Reshaping a nanobody against a bacterial tRNA-specific adenosine deaminase

The starting design is a 124-residue nanobody that sits against a bacterial tRNA-specific adenosine deaminase, meeting the enzyme's C-terminal helix and nearby loops with all three CDRs.

Target: MPPDDEKFMNEALLEAQKAAQIGEIPIGCVIVKDGEIIGRGHNLRESTNDPTAHAEIVAMREARKKISNWRLEGCEVYITLEPCPMCAAALIMAGVKRIVFGAPNRELGACGTVWDFPNDPGFDNHPLVKSGVLRERCEKILVDFMKSLRQQ

Starting nanobody: QVQLVESGGGLVQAGGSLRLSCAASRRFFDDLAMAWFRQAPGKEREFVAKIQAYTGRTTYGDSVKGRFTISRDKGKNTVYLQMDSLKPEDTAVYYCAALFPFLGDWDDDDADYWGQGTQVTVSS

A model of the two together, with the target as the first chain:
């Protein structure tokens, strides 16, 4: 079955909401294999004092436990904000099949906006990329979070 | 709350230098692109300089290239504008601004946060 991209992006948005509730920039990610979510994550940089604790990395750490493999071949990744270079490279090196994101990342987007790591010939894996899934909602959660900081 | 407070403005003779500072409140400073804008009386607000949140890449307005330098000290939550070779045409109120860089560009969107401004007056 083709993936239900909006369904899984809605799940990533639920993860993003968890990040907002704990004072993190609200970015969420789910990792799907064979139509089933095998990993979930949201931004935890502030909460864990870990500069690598991006939604994608957190979700990858969970997913590897379920498949007992550091490789994520056949997996599709849904992220509310376009991956940065760190996360894009991690996903590519893990062997993911497809990267789906909501909102473009205008400063650090590594999946087509600023850089295009999935299509870079220097990598030996070239996941398919789909952008803009539930983009307006993915942008709105970030805008709403930023507005809440103005009023604090 | 994100607050931006400019300082360092004043009166200076043409050919002189000034350094503006913009102190920002601490939370999420590392995630904000920072910029300087200026507005002379009767004129529209003009982009002066920008520094990106994560990469530190800088961009300058054409009228200030080569004379002004934007920089940032993340440890002090402060962005600076070093203004050299000042001209009477640089006379304006200078505003510090901040933007969450994920969704917008300074050239296309309003900044998310603005300071109160600091006056720079360059006499001939």
């Amino acid at each position: 079955m083709p993936p239900d991209d909006e369904k899984f992006m809605n799940e990533a948005l639920l993860e993003a909401q968890k990040a907002a509730q704990i004072g993190e920039i609200p970015i969420g990610c789910v990792i799907v294999k064979d139509g089933e979510i095998i990993g979930r994550g949201h931004n935890l940089r502030e909460s864990t004092n870990d500069p690598t604790a991006h939604a994608e990395i957190v979700a990858m750490r969970e997913a590897r436990k379920k498949i007992s493999n550091w490789r994520l071949e056949g997996c599709e990744v849904y992220i509310t904000l376009e991956p940065c270079p760190m996360c894009a490279a991690a996903l590519i090196m893990a062997g993911v099949k497809r990267i789906v994101f909501g909102a473009p990342n205008r400063e650090l987007g590594a999946c087509g906006t600023v850089w295009d790591f999935p299509n870079d010939p220097g990598f030996d894996n070239h996941p398919l990329v789909k952008s803009g899934v539930l983009r307006e909602r993915c942008e709105k959660i970030l805008v709403d979070f930023m507005k809440s900081l103005r009023q604090q | 709350q994100v607050q931006l407070v400019e300082s360092g403005g004043g009166l200076v003779q043409a050919g002189g230098s000034l350094r503006l500072s913009c102190a920002a409140s601490r939370r999420f400073f590392d995630d904000l692109a920072m910029a300087w804008f200026r507005q002379a009386p009767g004129k529209e607000r003009e982009f002066v300089a920008k520094i990106q949140a994560y990469t530190g890449r800088t961009t300058y307005g054409d009228s200030v290239k080569g004379r002004f330098t934007i920089s940032r000290d993340k440890g002090k939550n402060t962005v600076y504008l070093q203004m050299d070779s000042l001209k009477p045409e640089d006379t304006a109120v200078y505003y510090c601004a901040a933007l969450f860089p994920f969704l917008g560009d300074w050239d296309d969107d309003d900044a998310d946060y603005w300071g109160q401004g600091t006056q720079v007056t360059v006499s001939s």

Numbering runs sequentially along each chain, not by an antibody scheme. CDR1 lies against target I25 and R45, CDR2 against target E107, and CDR3 mainly along the target's stretch from L142 to R150. Every structure and binding outcome here comes from computation, not experiment. All mutations are in the nanobody, and each mutant is compared with the parent, the best design so far.

1. Problem: D31 forms a salt bridge with target R45, while F100 and Y113 touch target M146. What follows from D to T at position 31, F to Y at 100 and Y to R at 113? Solution: Predicted binding is about the same, and the parent stays. Y100 adds target V143, but R113 puts like charge near target R150. The nanobody's D30 takes over the salt bridge, perhaps cushioning its loss.

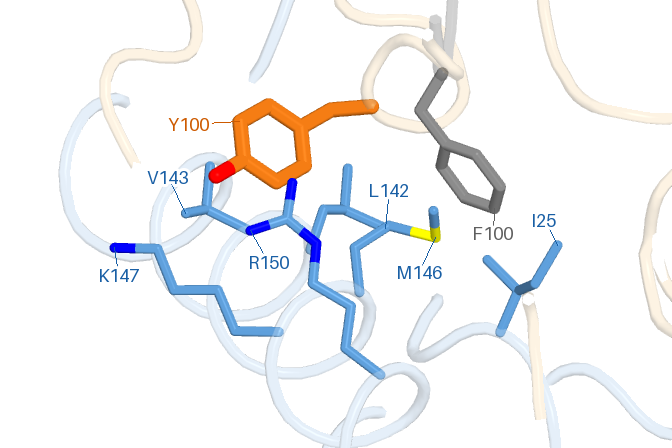
F to Y at position 100 near target V143 and M146, with the old side chain gray, the new one orange and target residues blue. These views use one predicted model apiece and draw its polar contacts as dashes; the text counts only contacts that most of the models share.

2. Problem: T55 hydrogen-bonds through backbone to target E107, and F100 and Y113 meet target M146. What about T to Y at position 55, F to Q at 100 and Y to P at 113? Solution: The model sees little difference, so the parent remains. Q100 and P113 only graze the target. New contacts, Y55 with target W115 and the nanobody's P101 with target M146, may compensate.

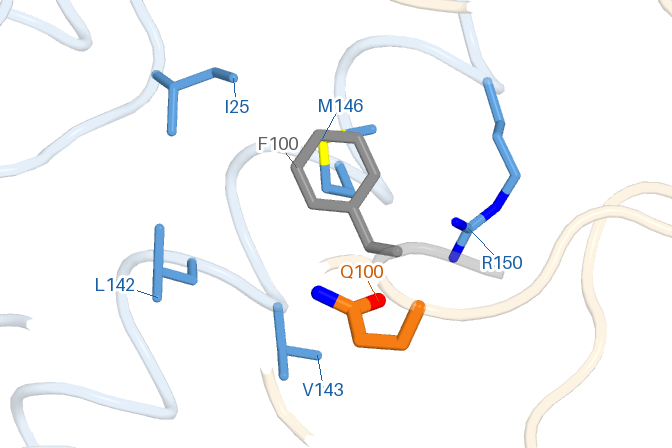
F to Q at position 100 beside target V143, M146 and R150.

3. Problem: P101 in CDR3 rests against target E107. What does P to G at position 101 do? Solution: It is predicted to boost binding, and this mutant becomes the parent. Glycine itself makes little contact, but F28, F100 and L103 gain target E46, F145 and V143 respectively. Removing proline's rigid ring probably lets the neighboring hydrophobic side chains settle in.

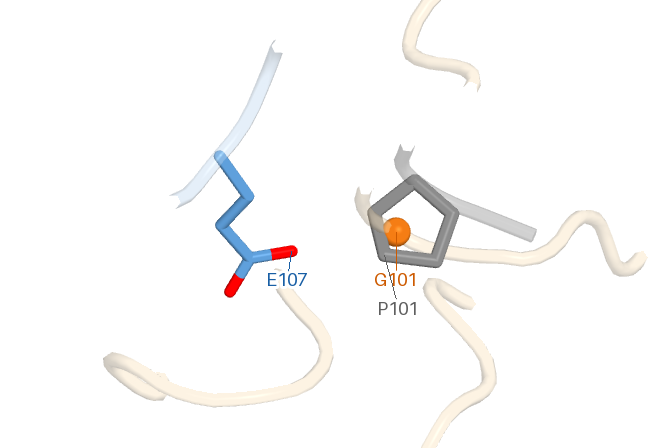
P to G at position 101 beside target E107.

4. Problem: In CDR3, D112 contacts target R150 and Y113 touches target M146. How do D to E at position 112 and Y to F at 113 fare? Solution: The mutant is more likely to bind, by the model, and both mutations carry forward. E112 lies along target M146 and K147 and forms a salt bridge with R150, while F113 covers target M146, L149 and R150. A longer acid and a less polar ring seem to suit this partly greasy, partly basic surface.

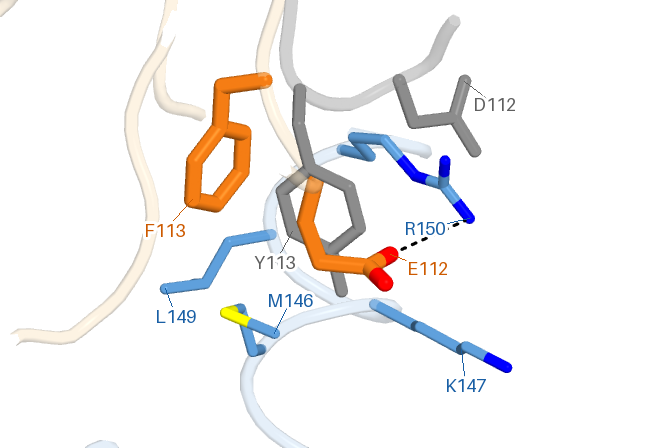
D to E at position 112 and Y to F at 113 near target M146, K147, L149 and R150, with the old binder laid onto the new pose.

5. Problem: Q52 in CDR2 leans on target E107. What comes of Q to N at position 52? Solution: Predicted binding holds roughly level, and the parent is kept. The shorter amide still reaches target E107. Elsewhere, the nanobody's D105 gains a salt bridge with target R106, while R27 and T55 each lose a hydrogen bond.

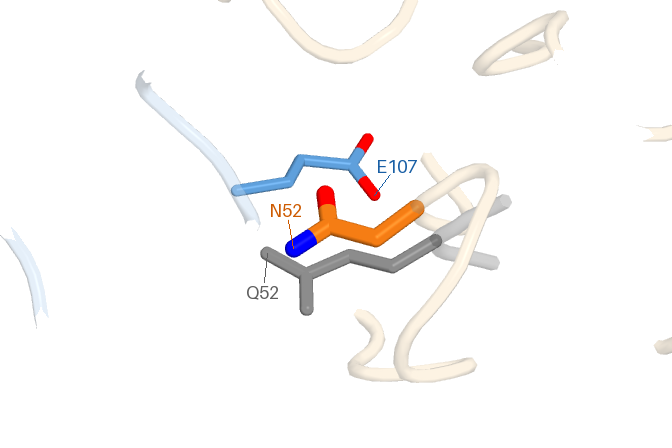
Q to N at position 52 beside target E107.

6. Problem: D31 pairs with target R45, and Q52 and A53 contact target E107. What follows from D to M at position 31, Q to K at 52 and A to Y at 53? Solution: They are predicted to diminish binding sharply and are dropped. M31 spreads onto target F145 and M146, while the nanobody's F100 loses target F145 and L149. Methionine may crowd that ring out, though the CDR2 mutations could also contribute.

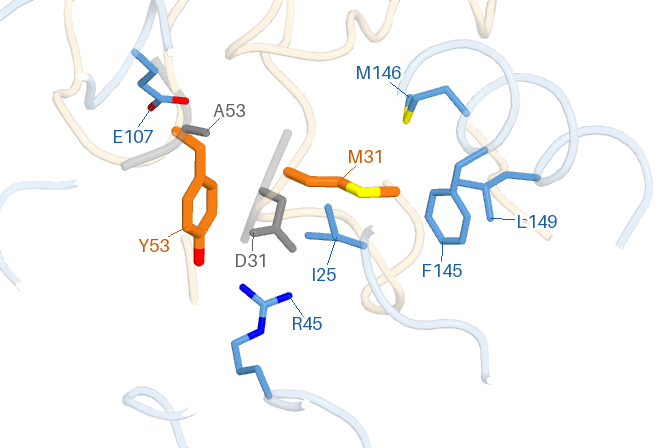
D to M at position 31 and A to Y at 53, with target I25, R45, E107, F145 and M146.

7. Problem: R27 hydrogen-bonds to the backbone of target G23, F28 nestles among target I25, E46, F145 and L149, and L103 covers target L142, V143 and M146. What about R to P at position 27, F to Y at 28 and L to R at 103? Solution: By the model, this mutant is far less likely to bind, so the parent stands. Y28 takes over the hydrogen bond, but R103 keeps only target M146. Charge probably suits that hydrophobic patch poorly, and proline may strain CDR1.

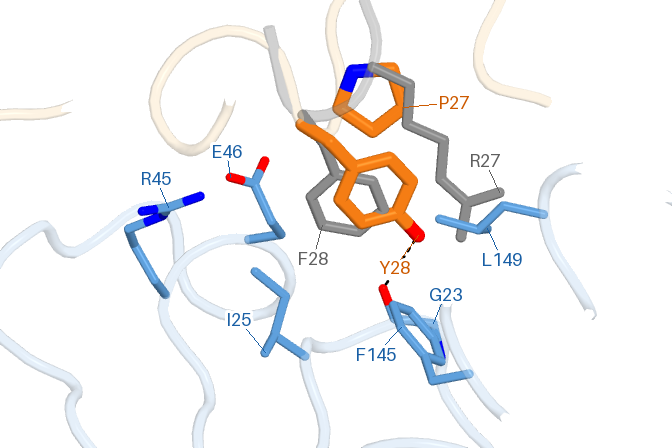
R to P at position 27 and F to Y at 28 near target G23, I25, F145 and L149.

8. Problem: M34 in CDR1 and W106 in CDR3 have no consistent target contact, while Q52 touches target E107. What happens with M to V at position 34, Q to N at 52 and W to I at 106? Solution: The combination is predicted to boost binding and becomes the parent. V34 and I106 stay off the target, and N52 was neutral alone. The contacts do not explain the gain, which may come from the nanobody's internal packing.

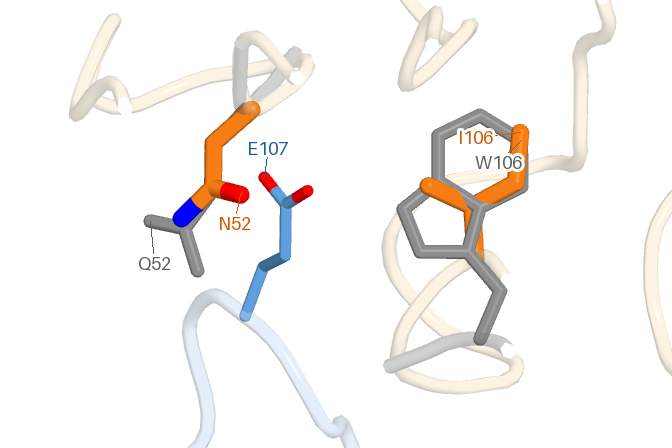
Q to N at position 52 and W to I at 106, with target E107.

9. Problem: D31 pairs with target R45, while F100 and L103 cover the target's helix from L142 to L149. What do D to N at position 31, F to V at 100 and L to T at 103 bring? Solution: Binding is much less likely, by the model, and the parent stays. The nanobody can no longer be placed reliably. Shrinking two hydrophobic side chains while removing a charge plausibly leaves too little to anchor it.

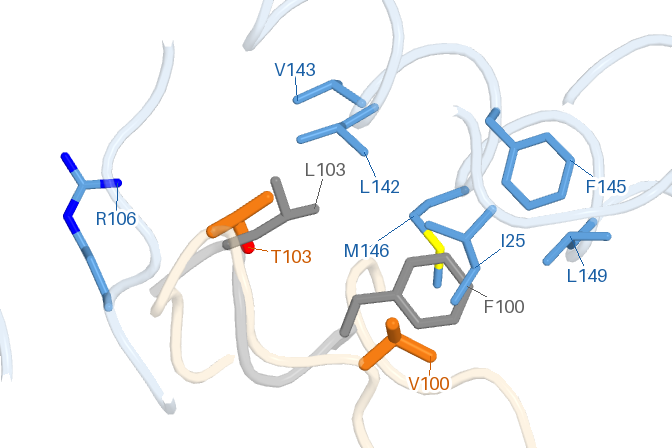
F to V at position 100 and L to T at 103 near target L142, V143, F145 and M146.

10. Problem: F28 sits among target I25, E46, F145 and L149, and Y54 touches target E107 and L108. How do F to H at position 28 and Y to H at 54 fare? Solution: They are predicted to diminish binding and are set aside. H54 keeps tyrosine's contacts, but H28 loses target I25 and E46. The smaller, more polar ring probably fills this site less well.

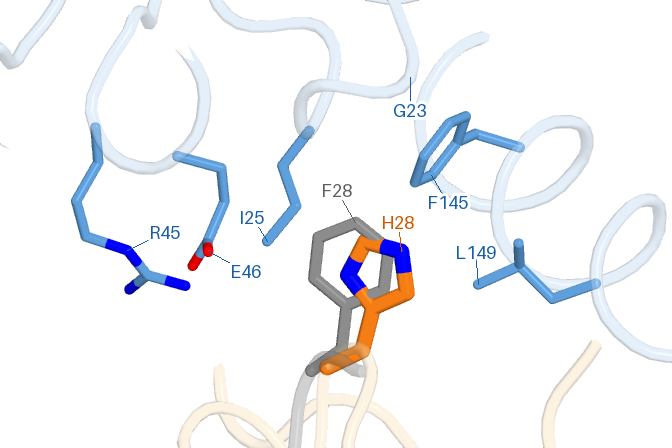
F to H at position 28 near target I25, E46, F145 and L149.

11. Problem: D31 meets target I25 and R45, while F102 touches target I25, L81 and L142 and shares a backbone hydrogen bond with target R106. What about D to G at position 31 and F to L at 102? Solution: A steep fall in binding is predicted, leaving the parent in place. The model finds no dependable arrangement. Both old residues touch target I25, so trimming them together may loosen that side of the interface.

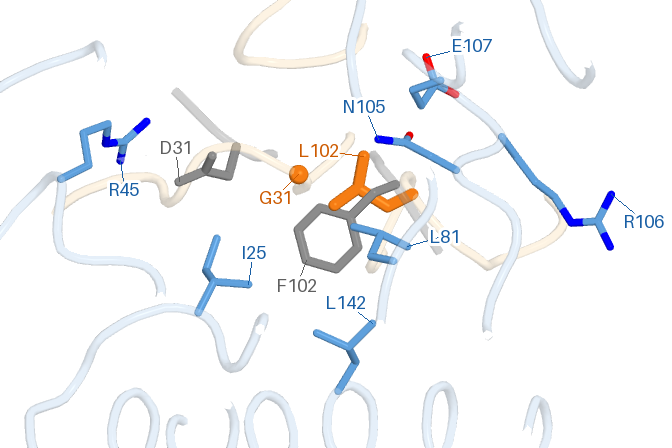
D to G at position 31 and F to L at 102 near target I25, R45, L81 and L142.

12. Problem: Y54 touches target E107 and L108, G101 skims target E107, and E112 pairs with target R150. What follows from Y to H at position 54, G to N at 101 and E to W at 112? Solution: The mutant is less likely to bind, by the model, and is discarded. N101 touches target E107, but W112 has no salt bridge, and the nanobody's L103 loses target L142 and M146. Lost charge pairing and a less flexible CDR3 may both matter.

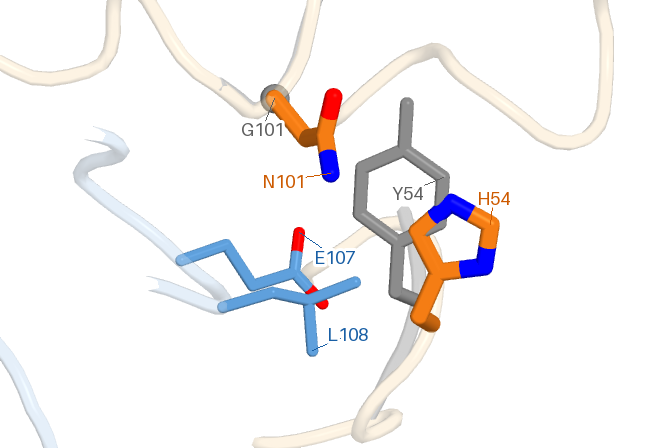
Y to H at position 54 and G to N at 101 beside target E107 and L108.

13. Problem: F28 and L103 meet the target's hydrophobic patch around F145, and Y54 touches target E107 and L108. What comes of F to G at position 28, Y to K at 54 and L to G at 103? Solution: These are predicted to diminish binding greatly, so the parent remains. No trustworthy binding geometry emerges, probably because the glycines remove two hydrophobic anchors at once.

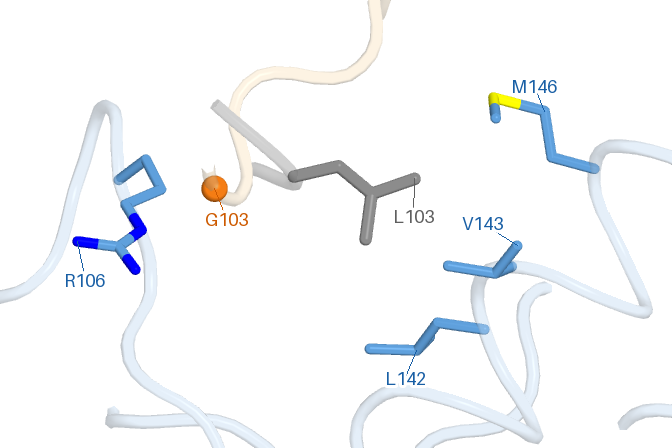
L to G at position 103 near target L142, V143 and M146, with the mutant laid onto the earlier design's pose.

14. Problem: F100 spans target F145, M146 and L149, and F102 touches target I25, L81 and L142. What does F to L at both positions 100 and 102 do? Solution: The pair is predicted to diminish binding and is not kept. L100 holds only target M146, and L102 loses target I25 but keeps its backbone hydrogen bond. Leucine is hydrophobic too, but apparently lacks the rings' reach.

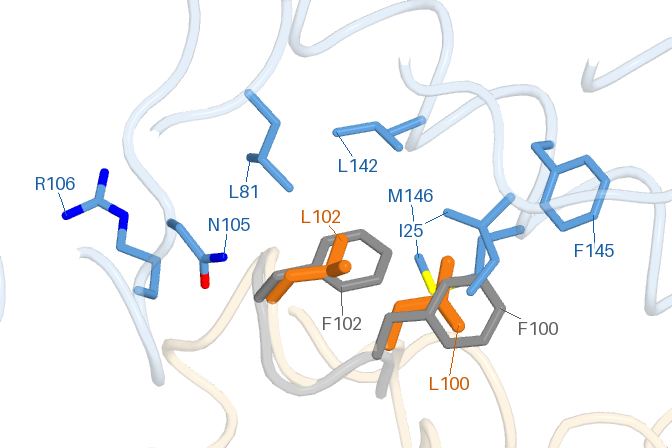
F to L at positions 100 and 102 near target I25, L81, L142, F145 and M146.

15. Problem: R27 hydrogen-bonds to target G23 and Q152, T55 grazes target L108, and F113 covers target M146, L149 and R150. What about R to F at position 27, T to Y at 55 and F to R at 113? Solution: The model makes binding far less likely, and the parent stands. Y55 rests on target L108, but F27 loses both hydrogen bonds and R113 retains little contact. Mutant 1 tolerated R113, so the cost may depend on the surrounding mutations or on losing R27.

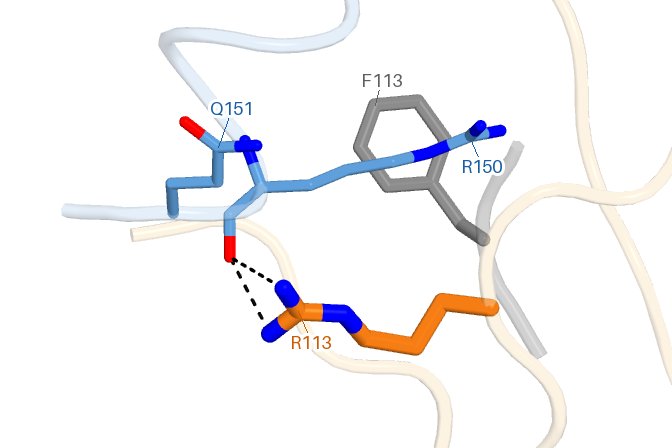
F to R at position 113 near target R150 and Q151, with the old binder laid onto the new pose.

16. Problem: R57 in CDR2 has no lasting target contact, while E112 and F113 flank target M146 and R150. What follows from R to T at position 57, E to D at 112 and F to Y at 113? Solution: This mutant is less likely to bind, by the model, and is dropped. D112 keeps the salt bridge and Y113 adds a hydrogen bond to target M146, so contacts explain little. The result does agree with mutant 4, whose mutations it reverses.

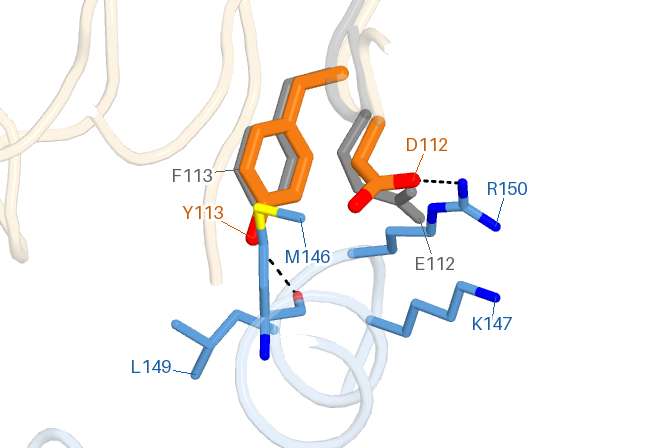
E to D at position 112 and F to Y at 113 near target M146, K147, L149 and R150.

17. Problem: Y54 lies against target E107 and L108, T55 brushes both, and L99 touches target M146. How do Y to S at position 54, T to G at 55 and L to M at 99 fare? Solution: Together they are predicted to boost binding, giving a new parent. G55 and M99 make little or no contact, but S54 adds a hydrogen bond to target E107. The nanobody's F100 also gains target I25, and E112 pairs with target K147. A slimmer CDR2 may allow closer seating.

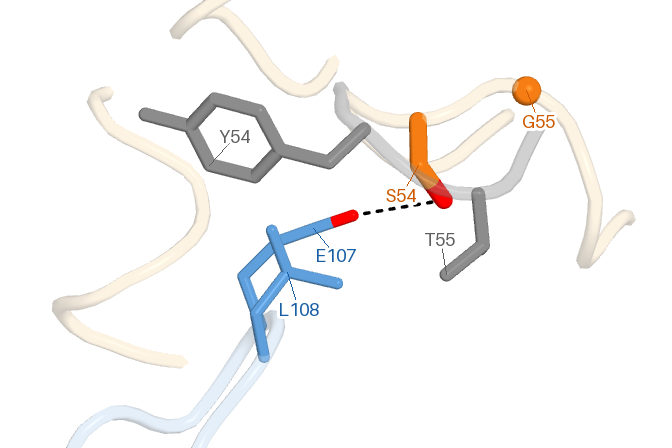
Y to S at position 54 and T to G at 55 beside target E107 and L108.

18. Problem: A33 in CDR1 is off the target, N52 hydrogen-bonds to target E107, and R57 skims the same loop. What about A to S at position 33, N to R at 52 and R to T at 57? Solution: Predicted binding is essentially unchanged, and the parent stays. S33 and T57 make little or no contact. R52 forms a salt bridge with target E107, perhaps worth no more than the hydrogen bond already there.

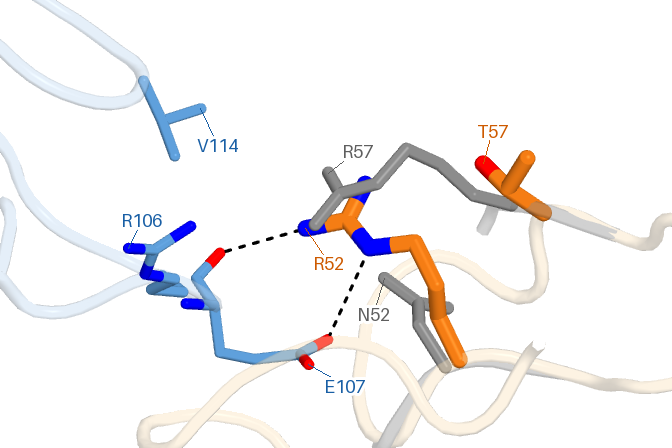
N to R at position 52 and R to T at 57 near target R106, E107 and V114.

The best design is mutant 17, which also carries the mutations of mutants 3, 4 and 8. Its interface is modelled with confidence, and it is far more likely to bind than the starting design, by the model.

Final nanobody: QVQLVESGGGLVQAGGSLRLSCAASRRFFDDLAVAWFRQAPGKEREFVAKINASGGRTTYGDSVKGRFTISRDKGKNTVYLQMDSLKPEDTAVYYCAAMFGFLGDIDDDDAEFWGQGTQVTVSS

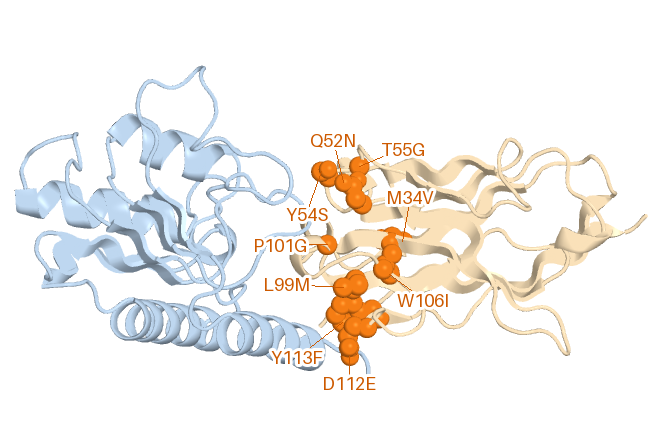
The final complex, with the target pale blue, the nanobody pale orange and side chains that differ from the start as orange spheres.

Against this target, the predictions favor a hydrophobic cluster of F28, F100, F102, L103 and F113 covering target I25, L81 and the helix from L142 to L149. Flexible G101 seems to help it settle, and only that gain is traced to a single mutation. At the edges, the predictions favor E112 for target K147 and R150, R27 and D31 for target G23 and R45, and a compact CDR2, with N52 and S54 hydrogen-bonding to target E107.

The predictions argue against shrinking the cluster or making it more polar, especially at positions 28, 102 and 103, although those mutations always come with others. Positions 100 and 113 tolerate polar residues in the starting design but appear less forgiving later. An extra hydrogen bond or salt bridge does not by itself promise better predicted binding.